# A minibinder at the surface of tRNA pseudouridine synthase A

The starting design was an 87-residue minibinder with two helices joined by a loop rich in glycine and aspartate. It could not be placed with confidence on its target, bacterial tRNA pseudouridine synthase A. Binding was never measured, and every structure and outcome described here came from a structure prediction model.

Target sequence: MIKNYKIVLQYDGSRYDGWQKQGNTGNTIQGKLEGILLKLTGRPVEVHGSGRTDAGVHALAQTANFHADTGMTEDQIRAYFNQYLPEDIAVLSVEKVPDKFHSRLNAVQKTYLYRIEMGPKKDVFERKYCYGLGKQLSADRMKEAAACVLGEHDFKSFCGNKKMKKSTVKTISDITIEKEGTKLLIRYTGNGFLYHMVRILTGTLIEIGLEERSPQEMKEILLKLDRQAAGFTAPPEGLFLERVMYEDRE

Starting binder: QSLEEELEELFEEFLEKILQLLAAFIEEVQEVIEENGDDGDGGDGDDDEISAEEEIAILFTFFYYMVLRQIQIYEEEVKEAEEKARQ

Predicted starting complex, target first:
Amino acid sequence: MIKNYKIVLQYDGSRYDGWQKQGNTGNTIQGKLEGILLKLTGRPVEVHGSGRTDAGVHALAQTANFHADTGMTEDQIRAYFNQYLPEDIAVLSVEKVPDKFHSRLNAVQKTYLYRIEMGPKKDVFERKYCYGLGKQLSADRMKEAAACVLGEHDFKSFCGNKKMKKSTVKTISDITIEKEGTKLLIRYTGNGFLYHMVRILTGTLIEIGLEERSPQEMKEILLKLDRQAAGFTAPPEGLFLERVMYEDRE
Amino acid sequence: QSLEEELEELFEEFLEKILQLLAAFIEEVQEVIEENGDDGDGGDGDDDEISAEEEIAILFTFFYYMVLRQIQIYEEEVKEAEEKARQ
Repeated sequence: MIKNYKIVLQYDGSRYDGWQKQGNTGNTIQGKLEGILLKLTGRPVEVHGSGRTDAGVHALAQTANFHADTGMTEDQIRAYFNQYLPEDIAVLSVEKVPDKFHSRLNAVQKTYLYRIEMGPKKDVFERKYCYGLGKQLSADRMKEAAACVLGEHDFKSFCGNKKMKKSTVKTISDITIEKEGTKLLIRYTGNGFLYHMVRILTGTLIEIGLEERSPQEMKEILLKLDRQAAGFTAPPEGLFLERVMYEDRE
Repeated sequence: QSLEEELEELFEEFLEKILQLLAAFIEEVQEVIEENGDDGDGGDGDDDEISAEEEIAILFTFFYYMVLRQIQIYEEEVKEAEEKARQ
């Protein structure tokens, strides 16, 4: 019987053109998964991700779903994926879910992690998994600025899509900023994020942490509704999709 | 009950299920159109935002796979009825 399967996967995004297949390019996370499902089922199977990650962005726990008749158990499907996936992509879990579950539509919350290396010496072995800033950041100034964007706001200043016609209103429920050795870790939790939003928020926080802008400017930037008011788009190698949350459905 | 009568009942039940799925799909699509108005731009630059076109495509995907499942159920029921009649 055809079933709906929810999968959780992790990936190193360094070699990929992002999550979303575009045209017929197969160098995307989605393309690799769909290629394996074609081999398994003999039919094209579309894989729906909870969200699109940009080229070079990583995931600790991306969620996706697909409908297929595999004749396999959940553990067998997971093992089949991991047997044929490249070494930088792994399926962590597979679960049968209701037919109308959609990984993007039903997501209620997402958490992104951004990792910044503040130390003057490059971390050779983690260079692909953090932004090598090489400068000290004032975490206190960044926390003060982050408080300004908590809650529901129009985040148009932090949207990389100039042609956005849909609402740019989103809710950020939490931002944590923590030091870990020579690294600074920023976590964003919210109900959804606009194109490049986390990366632009991070670039803006970095400018504030470098004392190039005051923390109070964050609120002014937010109210301007103009991408040009915000900071630079932080590099993708520091960004991880850490978690996607769903409500239980019976 | 003859095999023919049983097969007719199975087909009627199958057809009723398909019509119910179609009606639900049409209603859901109409609701999306009413809620979003003219959202005809296909470009999607929002990582998490879903356009009306994308939402309709999701609804069609649900409809498509639910129909395929009903076809599989029907085929299995027909096979079982035919095997039973051979005993």

Each round mutated the best binder so far, called the incumbent.

## The second helix and the connecting loop

In round 1, leucine 59 to histidine and methionine 66 to leucine, both in the second helix, were predicted to be roughly neutral for binding. Neither design had a reliable placement, so contacts offered no explanation, and the starting design stayed.

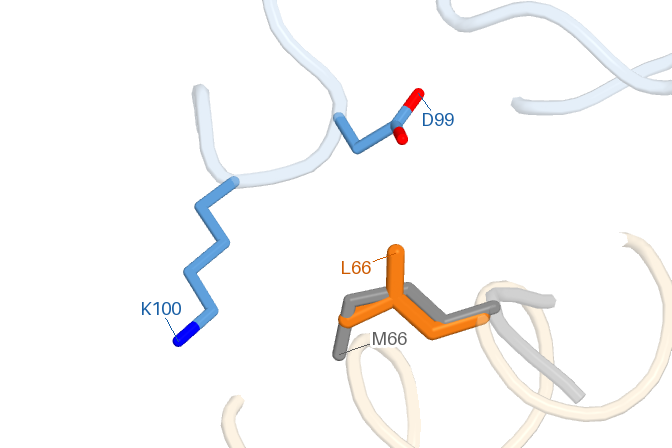
Methionine 66 to leucine near target Asp99 and Lys100, with the old side chain gray, the new one orange and target residues blue. Throughout, dashed lines are the polar contacts of just the one model drawn; the text follows the consensus of the predictions, so the two can differ.

Round 2 changed glycine 45 to proline and isoleucine 50 to leucine in the loop, and arginine 69 to lysine in the second helix. This variant ranked higher for predicted binding and became the incumbent. It took up a definite position: Pro45 grazed target Arg52, Leu50 rested against target Arg104 and Leu105, and Lys69 lay against target Met1 while forming a salt bridge with Asp99. Proline may have helped by stiffening the loop, but the three contributions could not be separated.

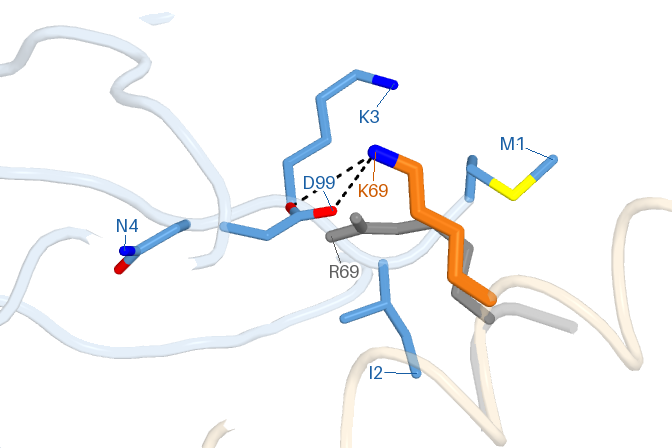
Arginine 69 to lysine beside target Met1, Ile2 and Asp99.

## Loop position 47 and helix positions 65 to 72

With aspartate 47 to glycine and lysine 69 to arginine in round 3, binding was predicted to stay about flat. Position 47 kept its backbone hydrogen bond to target Arg104 but gave up contact with Met164 and salt bridges to Lys166 and Lys170. Arg69 still paired with target Asp99 and added a hydrogen bond to the Ile2 backbone. Gains and losses may have cancelled, and the incumbent stayed.

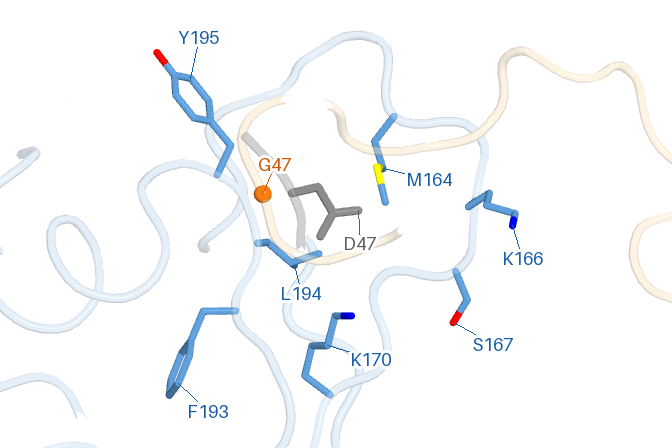
Aspartate 47 to glycine near target Met164, Lys166 and Lys170.

Round 4 tested aspartate 47 to tyrosine with glutamate 54 to glutamine, and the predicted outcome was a loss of affinity. Asp47 had formed salt bridges with target Lys166 and Lys170, and Glu54, in the second helix, with target Arg104 and Lys166. The variant could no longer be placed reliably, perhaps because it had lost two negative charges facing a positive surface.

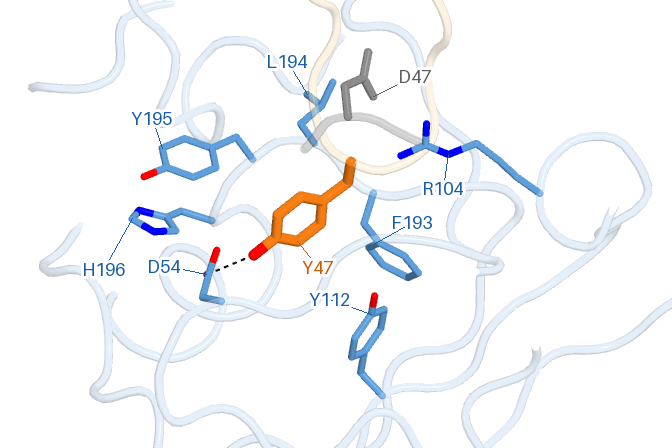
Aspartate 47 to tyrosine among target Asp54, Arg104, Phe193 and Tyr195.

For round 5, methionine 66 to tyrosine and lysine 69 to tryptophan, the computation gave much weaker binding. Met66 had touched target Lys100, and Lys69 had engaged target Met1 and Asp99, but the variant found no convincing position. Tryptophan cannot form a salt bridge, and either aromatic ring may have been too bulky.

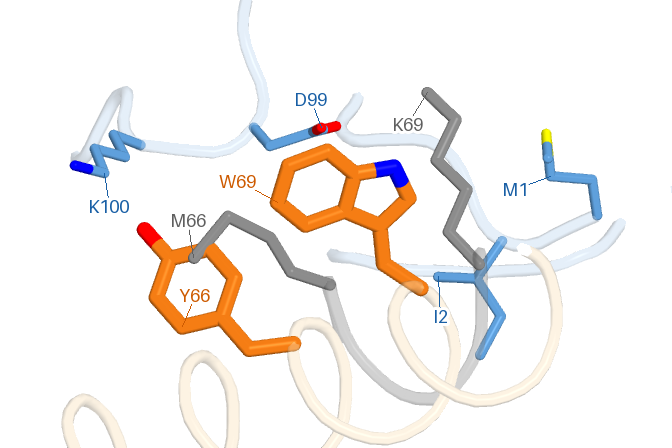
Methionine 66 to tyrosine and lysine 69 to tryptophan beside target Met1, Ile2, Asp99 and Lys100.

In round 6, for glycine 42 to tryptophan, aspartate 47 to tryptophan and glutamine 72 to isoleucine, the model expected binding to fall sharply. Gly42, in the loop, had no lasting contact, but Asp47 had its salt bridges, and Gln72 had hydrogen-bonded to target Asp69 and the Ile2 backbone. The hydrophobic replacements could not supply those interactions, a plausible reason why the placement again became uncertain.

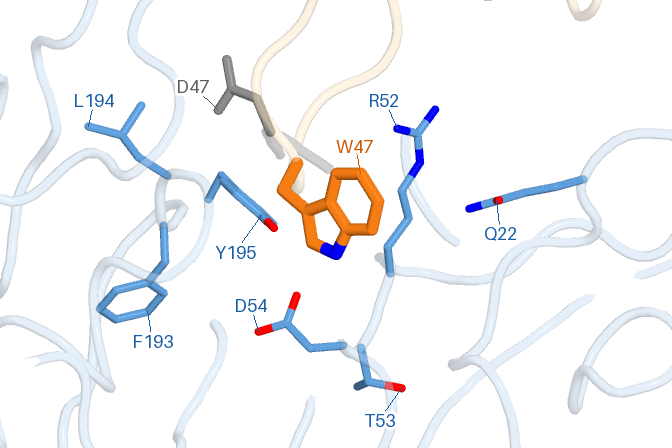
Aspartate 47 to tryptophan near target Arg52, Asp54 and Tyr195.

Applied alone in round 7, tyrosine 65 to asparagine was predicted to benefit binding, and it was carried forward. The tyrosine had leaned on target Ile2 and His67, whereas asparagine touched only His67. The smaller residue may have let the binder settle better. Distant contacts shifted too: binder Asn36 gained a hydrogen bond to target Lys166, while binder Asp47 lost its salt bridge to that lysine and came close to target Asp54.

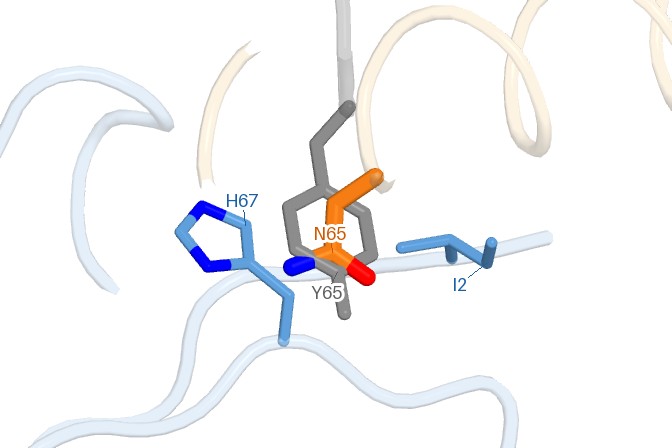
Tyrosine 65 to asparagine beside target Ile2 and His67.

Benchmarked against the incumbent, round 8's glycine 42 to serine and aspartate 47 to glycine ranked higher for predicted binding, and both were kept. Ser42 only brushed target Lys163. Gly47 made a backbone hydrogen bond to target Arg52, and binder Asp48 gained one to the backbone of target Phe193. Removing a negative charge beside target Asp54 probably helped. In round 3, Asp47 had enjoyed better partners and its replacement had come with Arg69, either of which could explain the different result.

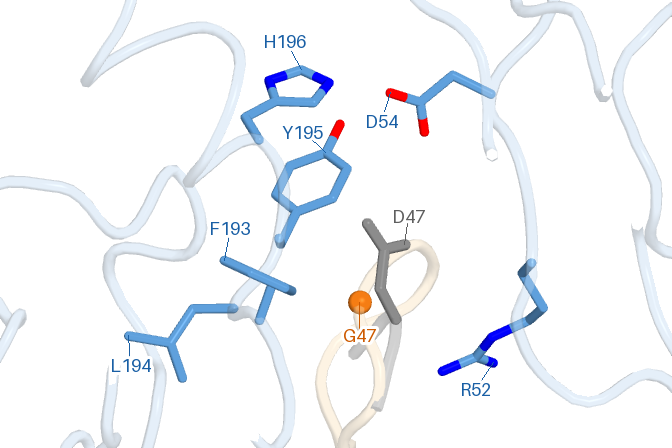
Aspartate 47 to glycine near target Arg52, Asp54 and Phe193.

With serine 51 to isoleucine and lysine 69 to arginine in round 9, binding was predicted to drop steeply. Ser51, in the loop, had made only glancing contact with target Lys166, while Lys69 had engaged target Met1, Ile2 and Asp99. The variant had no dependable placement, leaving it unclear which mutation did the harm.

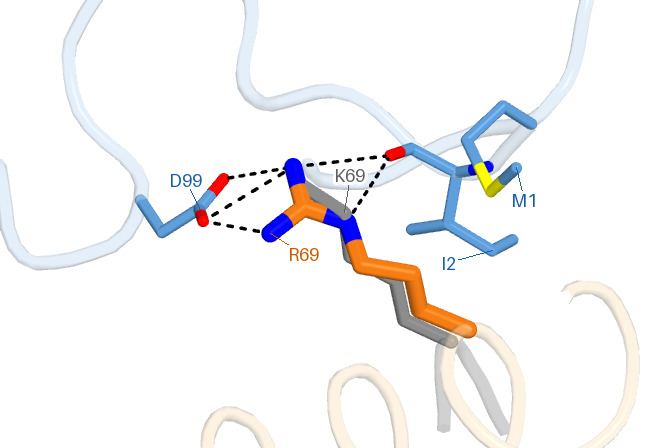
Lysine 69 to arginine beside target Met1, Ile2 and Asp99.

## Around target Arg52

Round 10 brought aspartate 46 to glycine and glutamate 49 to aspartate, with a predicted gain of affinity that made this the incumbent. Asp46 had rested on target Tyr195, which Gly46 scarcely reached. Asp49 preserved the glutamate's contacts with target Arg52 and Met164 and its salt bridge to Lys170. Nearby, binder Asp44 gained a salt bridge to target Arg52, and both it and Pro45 gained backbone hydrogen bonds to target Asn161. The smaller residues may have let the loop fit more closely.

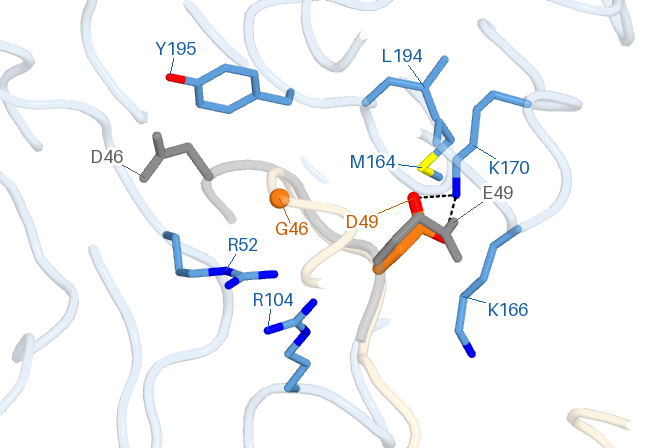
Aspartate 46 to glycine and glutamate 49 to aspartate among target Arg52, Met164, Lys170 and Tyr195.

For round 11's helix mutations, glutamate 54 to methionine and isoleucine 58 to valine, computed binding was far weaker. Val58 still touched target His102, but Met54 merely lay against target Arg52, where Glu54 had formed a salt bridge. Binder Asp44 also lost its bridge to that arginine, and the loop's bonds to target Asn161 disappeared. Losing the charge at 54 was the likelier cause, though it was not tested alone.

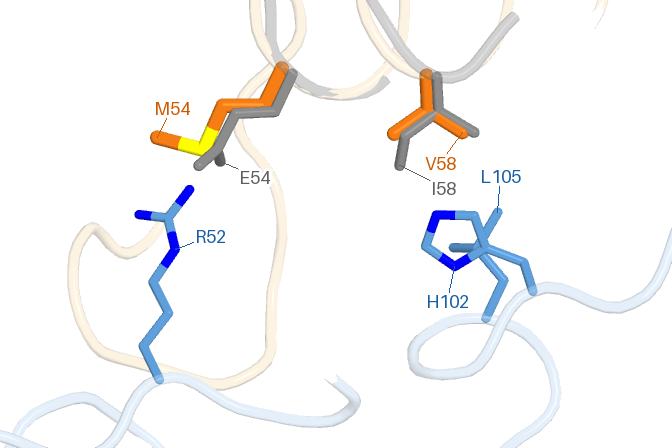
Glutamate 54 to methionine and isoleucine 58 to valine near target Arg52, His102 and Leu105.

In round 12, for aspartate 44 to asparagine and leucine 59 to histidine, the model expected binding to rise, and both joined the incumbent. Asn44 kept the backbone hydrogen bond to target Asn161 but surrendered the salt bridge to Arg52. Neither residue at 59 touched the target consistently. The contacts did not explain this gain.

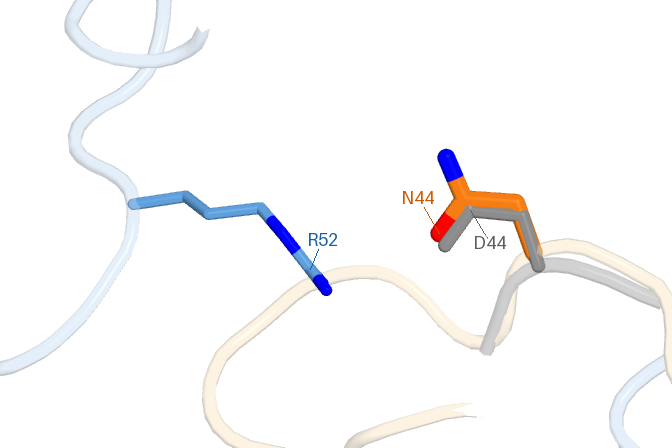
Aspartate 44 to asparagine beside target Arg52.

## The helix face and loop positions 46 to 49

In round 13, asparagine 65 to tyrosine and methionine 66 to leucine were predicted to be strongly detrimental to binding. Tyr65 regained contact with target Ile2, and Leu66 reached target Lys100 as well as Asp99. However, binder Thr61 lost its hold on target Glu46 and His48, and binder Asn36 its bond to target Lys166. Read alongside round 7, this suggested that tyrosine bought local packing at the expense of overall fit.

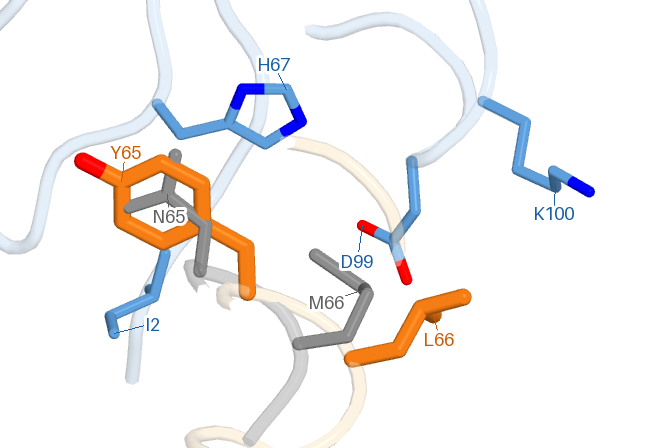
Asparagine 65 to tyrosine and methionine 66 to leucine beside target Ile2, His67, Asp99 and Lys100.

Against the incumbent, round 14's glycine 46 to glutamine and aspartate 49 to lysine ranked far lower for predicted binding. Both positions lost their backbone hydrogen bonds to target Arg52. Asp49 had paired with target Lys170, whereas Lys49 only skimmed that residue and Lys166. A positive charge among lysines, perhaps compounded by losing glycine's flexibility, probably displaced the loop.

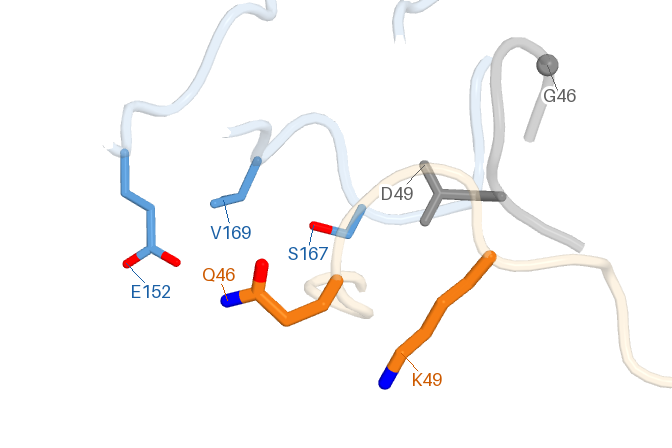
Glycine 46 to glutamine and aspartate 49 to lysine near target Glu152, Ser167 and Val169, with the old binder overlaid on the new placement.

With threonine 61 to lysine and lysine 69 to arginine in round 15, binding was predicted to go down greatly. Thr61 had hydrogen-bonded to target Glu46 and nestled against His48; Lys61 offered only a salt bridge to Glu46. Arg69 kept the lysine's polar contacts but no longer packed against target Ile2. The new charge pair apparently could not repay the poorer fit.

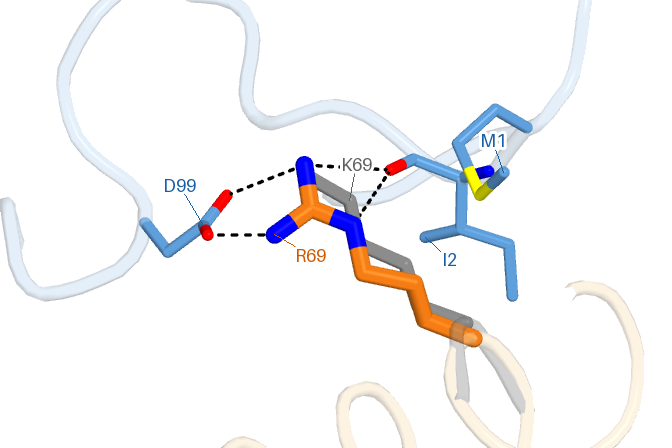
Lysine 69 to arginine near target Met1, Ile2 and Asp99.

Round 16 combined glycine 47 to aspartate with glutamine 72 to asparagine, and the predicted outcome was a large loss of affinity. Asp47 still bonded to target Arg52 through its backbone, but it put a negative charge near target Asp54, and neighbouring loop residues lost contacts. Asn72, one carbon shorter than glutamine, lost the hydrogen bonds to target Ile2 and Asp69 and hardly reached Met1. Either mutation could have been responsible.

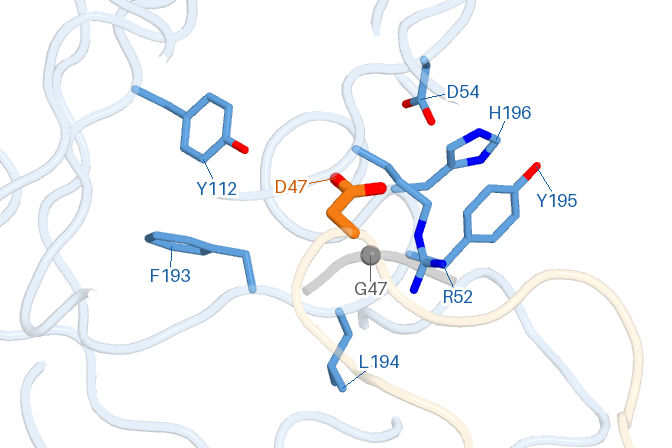
Glycine 47 to aspartate among target Arg52, Asp54, Phe193 and Tyr195.

## The whole interface

The best design was the one from round 12. It ranked far above the start for predicted binding and had a confidently modelled interface.

Final binder: QSLEEELEELFEEFLEKILQLLAAFIEEVQEVIEENGDDGDSGNPGGDDLSAEEEIAIHFTFFYNMVLKQIQIYEEEVKEAEEKARQ

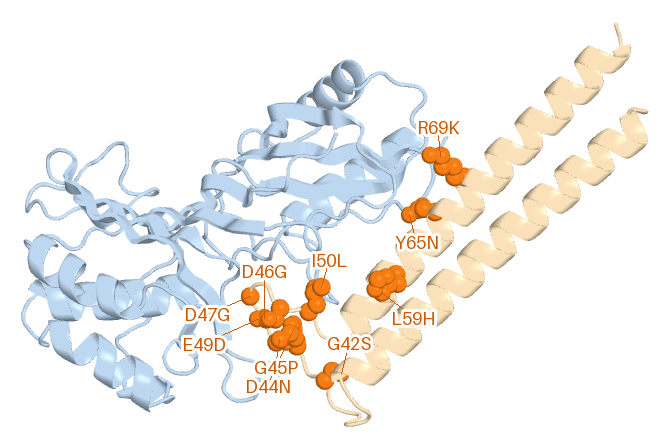
The final complex, with the target pale blue, the binder pale orange and side chains that differ from the start as orange spheres.

The predictions favored a loop that offered backbone hydrogen bonds, from Asn44 and Pro45 to target Asn161 and from Gly46 and Gly47 to target Arg52. They favored acids where a positive partner was within reach: binder Asp48, Asp49, Glu54 and Glu55 paired with target Lys110, Lys170, Arg52 and Lys166, respectively.

Along the second helix, they favored compact polar residues at 61 and 65, facing target Glu46, His48 and His67. Lysine at 69 and glutamine at 72 were long enough to lie against target Met1 and Ile2 while reaching Asp99 and Asp69, respectively. Binder Leu50, Ile58, Phe62, Met66, Leu68 and Ile73 supplied nonpolar packing.

The predictions disfavored tyrosine at 65, the only position mutated alone. Less certainly, because these mutations came in combinations, they argued against an acid or an aromatic ring at 47, a positive charge at 49, an uncharged residue at 54, lysine at 61, arginine or tryptophan at 69, and a shorter or nonpolar side chain at 72.